A surface rich in prolines and edged with charged side chains poses a chemical problem: a binder must cover nonpolar rings without leaving nearby polar groups stripped of water and short of partners. Here that surface belongs to a cupin domain-containing protein from Chloroflexota, and the binder is a 65-residue minibinder.

The target sequence is: MEPIFLTDWRQFVVFSIEGPHPKVLIETDTLKSVIVGLESGQQIPPHPAPTAVYHFLDGSGWMIVDEKRFPVQAGTTIVVPQGVQRGVEAKSKLSFLGTHSGEKTSEDQQL

The starting binder is: NNSSNYWPGEVEVYLFQQYKKGKMTAAEAKKYISYPMIEAARKKLSPEEQKEFDEFVAKVRAVKQ

Every structure and every effect on binding described here is computed, not measured. Mutations are always in the binder, and each design is built on, and compared with, the best design so far.

What follows from N2D and L15M, where loop residue Asn2 grazes the target's Pro48 and Leu15, in the first helix, grazes its Pro45?

The pair is predicted to be neutral and is not kept. Met15 packs against target Pro45, but binder Pro8 leaves target Pro22 and binder Tyr14 loses its hydrogen bond to the target's Pro46 backbone. Gain and losses may cancel.

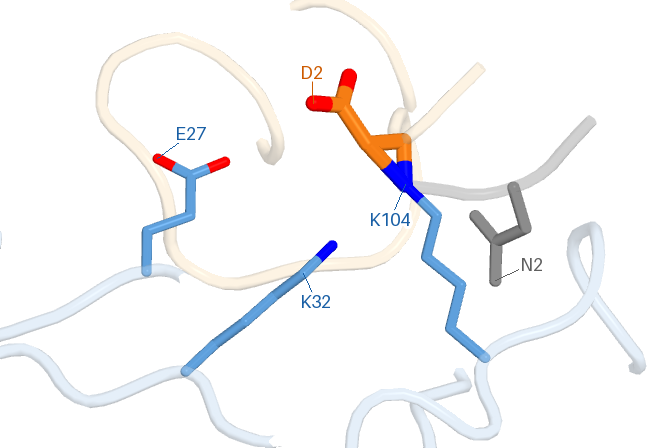
N2D near target Glu27, Lys32 and Lys104, with the old side chain overlaid in gray, the new one orange and target residues blue. Each close-up shows one of several predicted models, with close polar atoms joined by dashes; some don't hold up in repeat predictions, and the text doesn't count them.

Binder Tyr6, in the opening loop, rests on target Tyr54, while binder Tyr14 lies against target Pro45 and His47 and bonds to the Pro46 backbone. How do Y6F and Y14P fare?

They are predicted to be deleterious, and no reliable pose emerges. Proline removes the aromatic side chain and may distort the first helix, though its effect is not isolated.

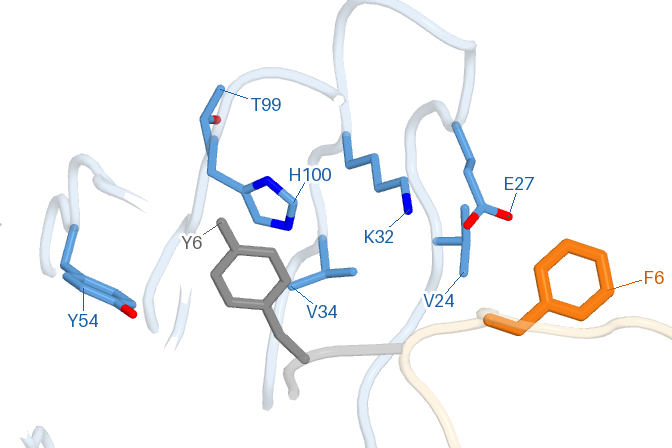
Y6F on the earlier pose, near target Val34, Tyr54 and His100.

What if Y6E replaces that ring on target Tyr54, while P36S replaces a third-helix proline lying against target Glu18?

The prediction is deleterious, with the binder's placement uncertain. Either mutation could cost packing, and serine may also loosen the start of the helix.

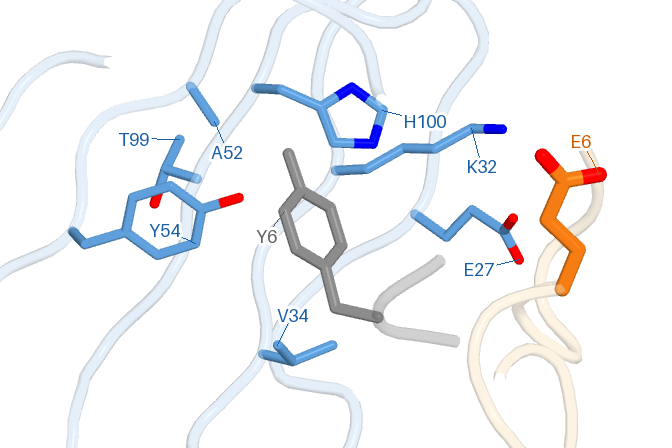
Y6E on the earlier pose, near target Glu27, Lys32 and Tyr54.

In the binder's loops, Asn5 brushes target His47 and Ala49, and Ile33 brushes target Glu18 and Gly19. What do N5D and I33L do?

Together they are predicted to be deleterious. The complex cannot be modelled with confidence, and such faint original contacts do not explain the result.

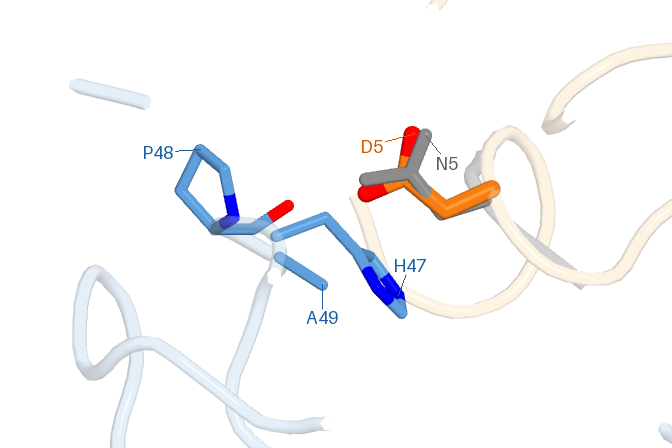
N5D beside target His47, Pro48 and Ala49.

How does the binder respond to S4A, at a loop position without a stable target contact, and P36K, at the proline touching target Glu18?

This design is predicted to be deleterious and has no dependable pose. Lysine could in principle pair with glutamate, but both designs replacing Pro36 fall behind, hinting that its ring matters.

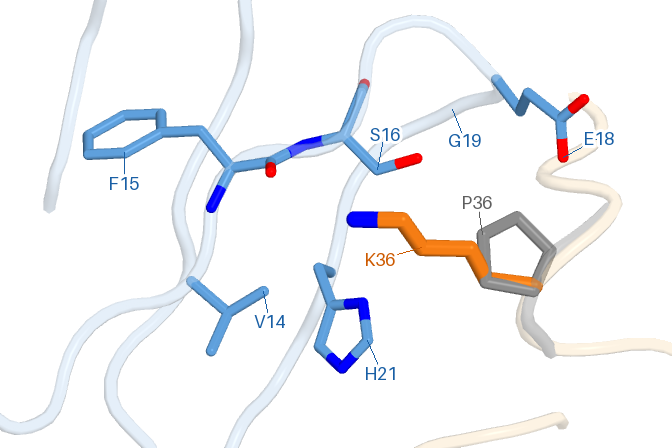
P36K on the earlier pose, near target Ser16, Glu18 and His21.

What comes of S4M and Y6R, which replace the unengaged Ser4 and the tyrosine resting on target Tyr54?

The predicted effect is neutral, so the starting design stays. In a shifted pose, Arg6 packs against target Glu27 and Met4 grazes it. Binder Tyr32 gains target Pro46, while binder Pro8 loses target Pro22. The contact with Tyr54 thus appears replaceable.

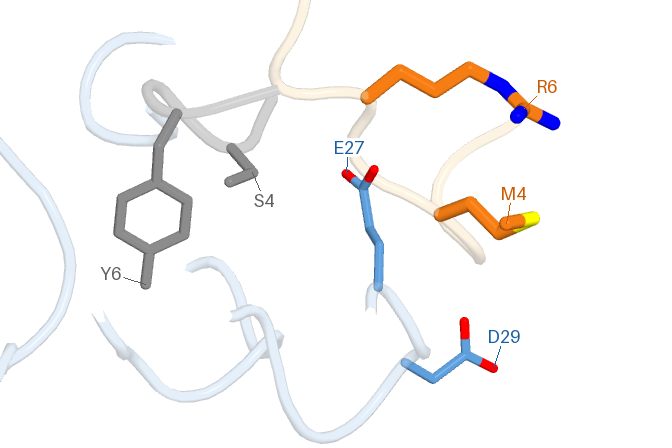
Y6R and S4M near target Glu27 and Asp29, with the old binder overlaid.

Suppose Y6N and Y14L replace the rings lying on target Tyr54 and on target Pro45 and His47. What happens?

A deleterious effect is predicted, without a trustworthy pose. Leucine suits a helix but cannot supply tyrosine's hydrogen bond, so position 14 may need more than helical propensity.

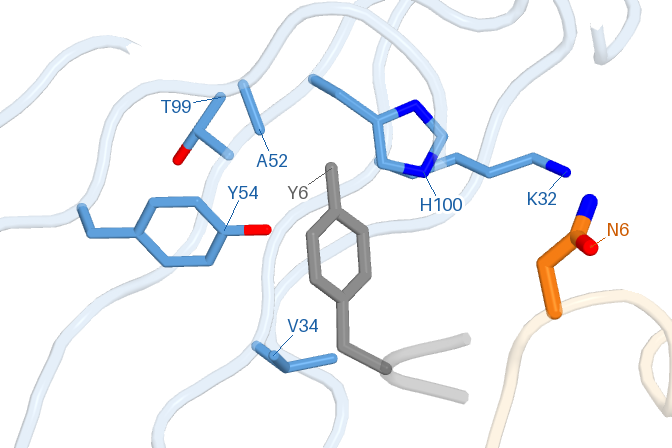
Y6N on the earlier pose, near target Ala52, Tyr54 and His100.

What is the effect of Y6F, at the contact with target Tyr54, alongside L15A, at the leucine skimming target Pro45?

The combination is predicted to be deleterious, and its contacts are unresolved. The missing hydroxyl could matter, or alanine could leave the first helix less well packed.

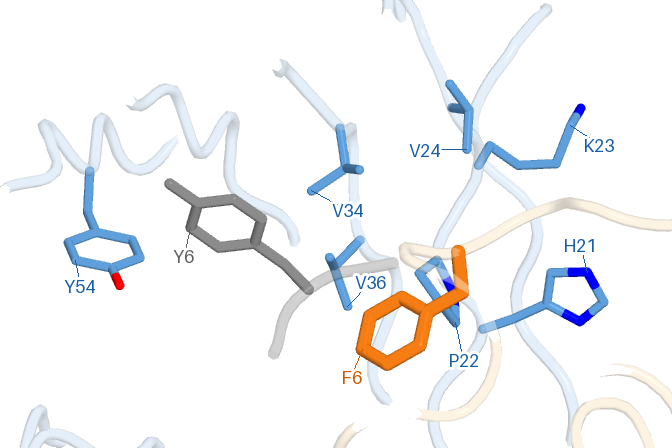
Y6F on the earlier pose, near target Pro22, Val24 and Tyr54.

Binder Tyr32, in the second helix, spans target Gln43, Ile44 and Pro45, whereas binder Asn5 only skims target His47 and Ala49. How do N5D and Y32V turn out?

They are predicted to be deleterious, leaving no clear binding arrangement. Valine is probably too short to cover the stretch beneath the tyrosine, although N5D may contribute.

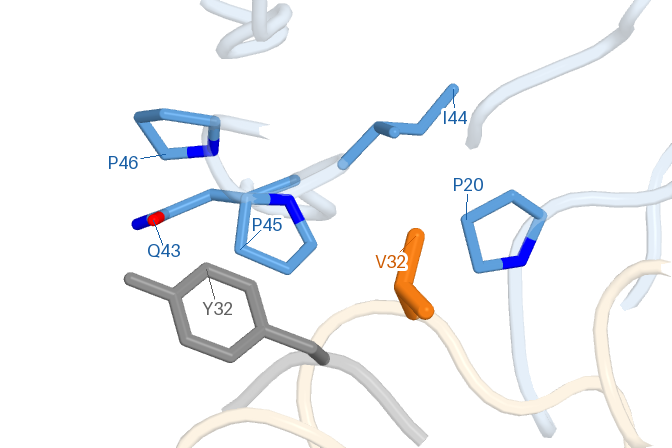
Y32V beside target Gln43, Ile44 and Pro45.

What about W7L and S34K? In the binder's loops, Trp7 lightly touches target Val24 and Glu27, and Ser34 nestles against target Gly19 and Pro20, hydrogen bonding to the latter's backbone.

The prediction is deleterious, and the pose is uncertain. A long lysine would plausibly fit poorly where serine approaches the target backbone so closely.

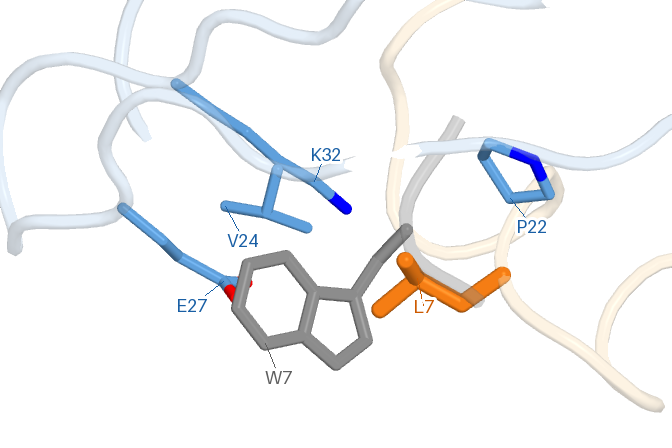
W7L near target Pro22, Val24, Glu27 and Lys32.

What results when N5D, at the light contact with target His47 and Ala49, accompanies Y6T, at the ring on target Tyr54?

This pair is predicted to be beneficial, and both mutations are carried forward. Thr6 packs against target Glu27, and Asp5 grazes target Glu27 and Lys32. Since N5D also appears in two losing designs, its value may depend on its partner, perhaps a smaller residue that lets the loop resettle.

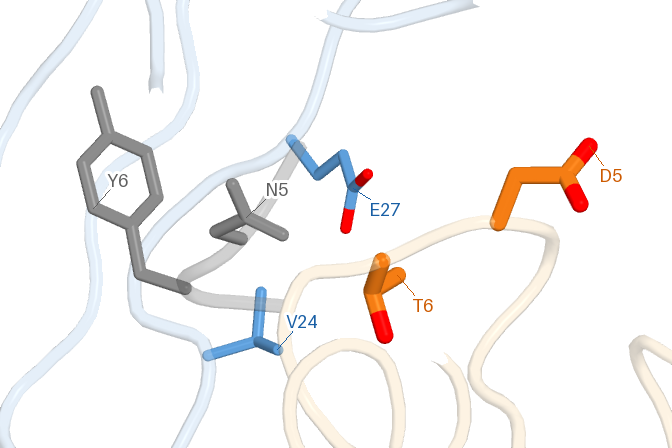
Y6T and N5D near target Val24 and Glu27, with the old binder overlaid.

Val11, in the binder's first helix, sits on target Pro45, and Tyr35, in its third, meets target Glu18 through packing and a backbone-to-backbone hydrogen bond. What do V11I and Y35G bring?

They are predicted to be deleterious, with no convincing pose. Glycine keeps the backbone groups but sacrifices packing and may fray the helix, while isoleucine could crowd Pro45.

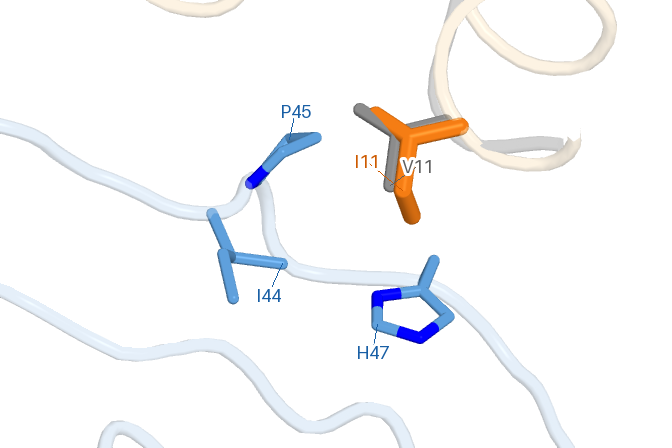
V11I beside target Ile44, Pro45 and His47.

How do N2A and E10N perform, given that Asn2 now has no lasting target contact and first-helix Glu10 merely brushes target Lys104?

A strongly beneficial effect is predicted, making this the best design so far. Neither new residue holds a target contact, but the pose shifts. Binder Trp7 trades target Val34 for Ala49 and Pro50, the binder's Gly9 backbone bonds to target Lys32, and binder Pro8 leaves target Pro22 and Val24. The gain seems indirect and cannot be assigned to either mutation.

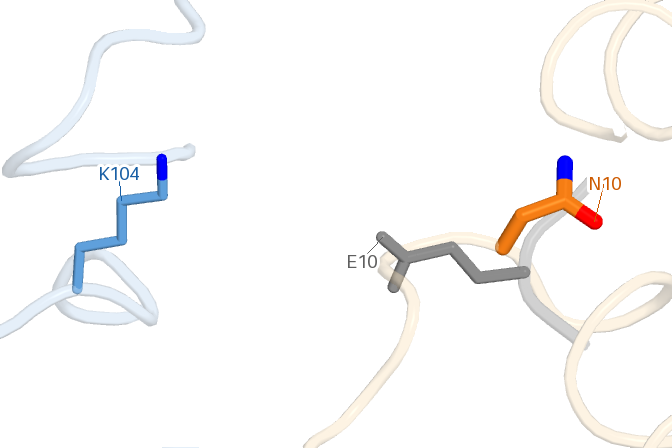
E10N near target Lys104.

Binder Asp5 now grazes target Pro48, and binder Ser34 lies against target Gly19 and Pro20, bonding to their backbone. Where do D5Q and S34D lead?

They are predicted to be strongly deleterious, and the binder cannot be placed reliably. Aspartate cannot donate a hydrogen bond as serine does, and target Glu18 might repel it. Losing Asp5 could also hurt.

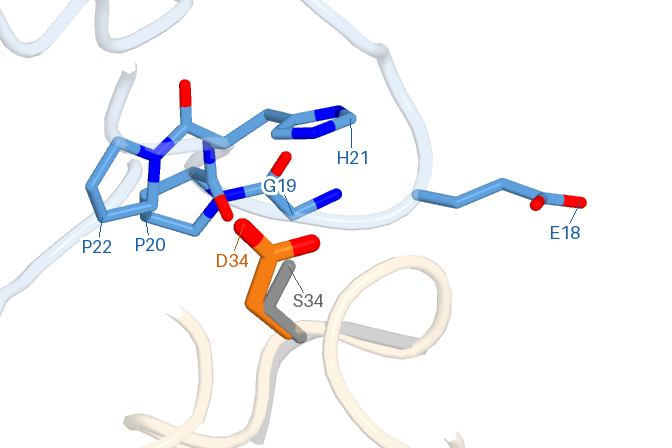
S34D on the earlier pose, near target Glu18, Gly19 and Pro20.

What happens with W7F and L15F, now that Trp7 covers target His47, Ala49, Pro50 and His100, and Leu15 presses on target Pro45?

The predicted effect is strongly deleterious, with no credible pose. Phenylalanine may cover too little at position 7 or be too bulky at position 15.

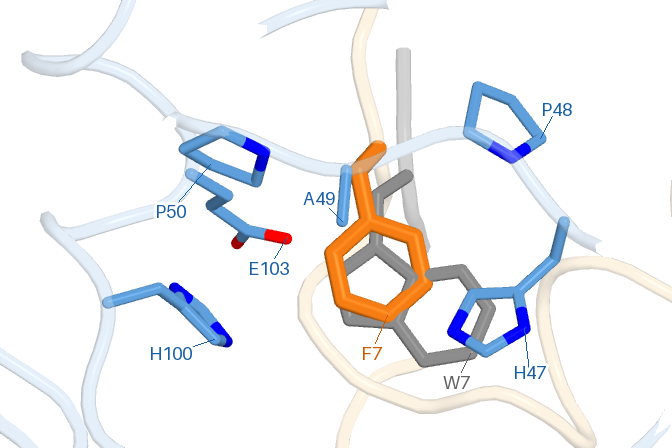
W7F among target His47, Ala49, Pro50 and His100.

How does W7E, at that same tryptophan, fare with Q17E, at a first-helix position lacking any steady target contact?

The pair is predicted to be strongly beneficial and is kept. The pose shifts, and Glu7 packs against target Glu27, Lys32 and His100, hydrogen bonding to the histidine. The binder's Ser3 backbone replaces that of Gly9 in bonding to target Lys32. Binder Asp5 bonds to target His47 and packs against Ala49, while binder Ser34 loses its bond to target Gly19. This polar network may outweigh the like charges of Glu7 and target Glu27, though Glu17, still without a contact, could contribute.

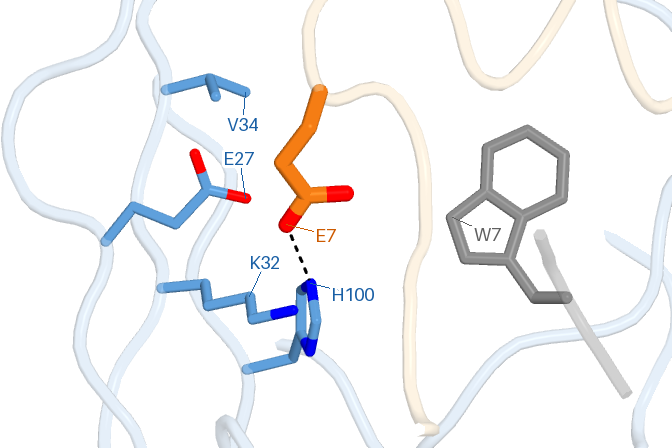
W7E near target Glu27, Lys32 and His100, with the old binder overlaid.

Binder Asp5 now hydrogen bonds to target His47 and Tyr54 and touches Ala49 and His100, while Met37, in the binder's third helix, rests on target His21 and Pro22. What do D5W and M37Y do?

They are predicted to be strongly deleterious, and no pose is well supported. Tryptophan probably disrupts the aspartate's bonds, and tyrosine may fit less readily than flexible methionine.

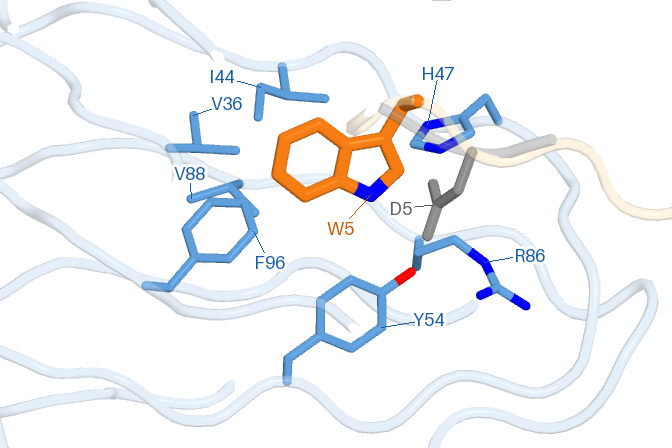
D5W on the earlier pose, near target His47, Tyr54 and Arg86.

The best design overall carries N2A, N5D, Y6T, W7E, E10N and Q17E. It is predicted to be far better than the start, with a confidently modelled interface.

Its sequence is: NASSDTEPGNVEVYLFEQYKKGKMTAAEAKKYISYPMIEAARKKLSPEEQKEFDEFVAKVRAVKQ

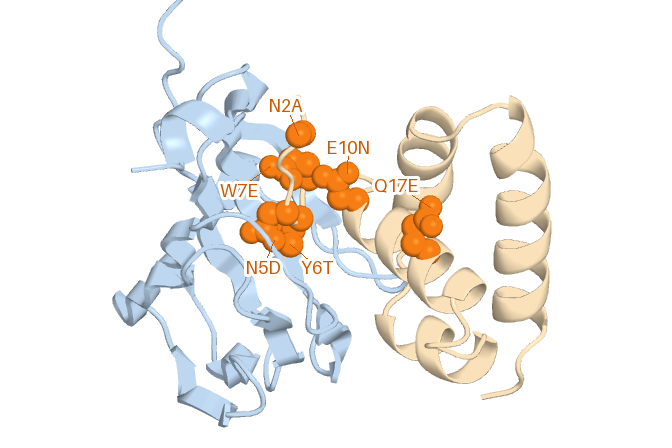
The final complex, with the target pale blue, the binder pale orange and the mutated side chains as orange spheres.

For this target, the predictions favor a polar opening loop beside extensive packing on prolines. In that loop, acidic Asp5 and Glu7 bond to target His47, Tyr54 and His100, the Ser3 backbone meets target Lys32, Thr6 rests on target Ile44, and Pro8 covers target Pro22 and Val24. The binder's aliphatic Val11 and Leu15 and aromatic Tyr14 and Tyr32 surround target Pro45. A small hydrogen-bonding serine at binder position 34, followed by Tyr35, Pro36 and Met37, fits the target from Glu18 to Pro22.

The predictions disfavor designs that put a charge at binder position 34, remove the rings at 14, 32, 35 or 36, or add bulky aromatics at 5, 15 or 37. Because every mutation comes with a partner, these preferences remain inferences about individual positions.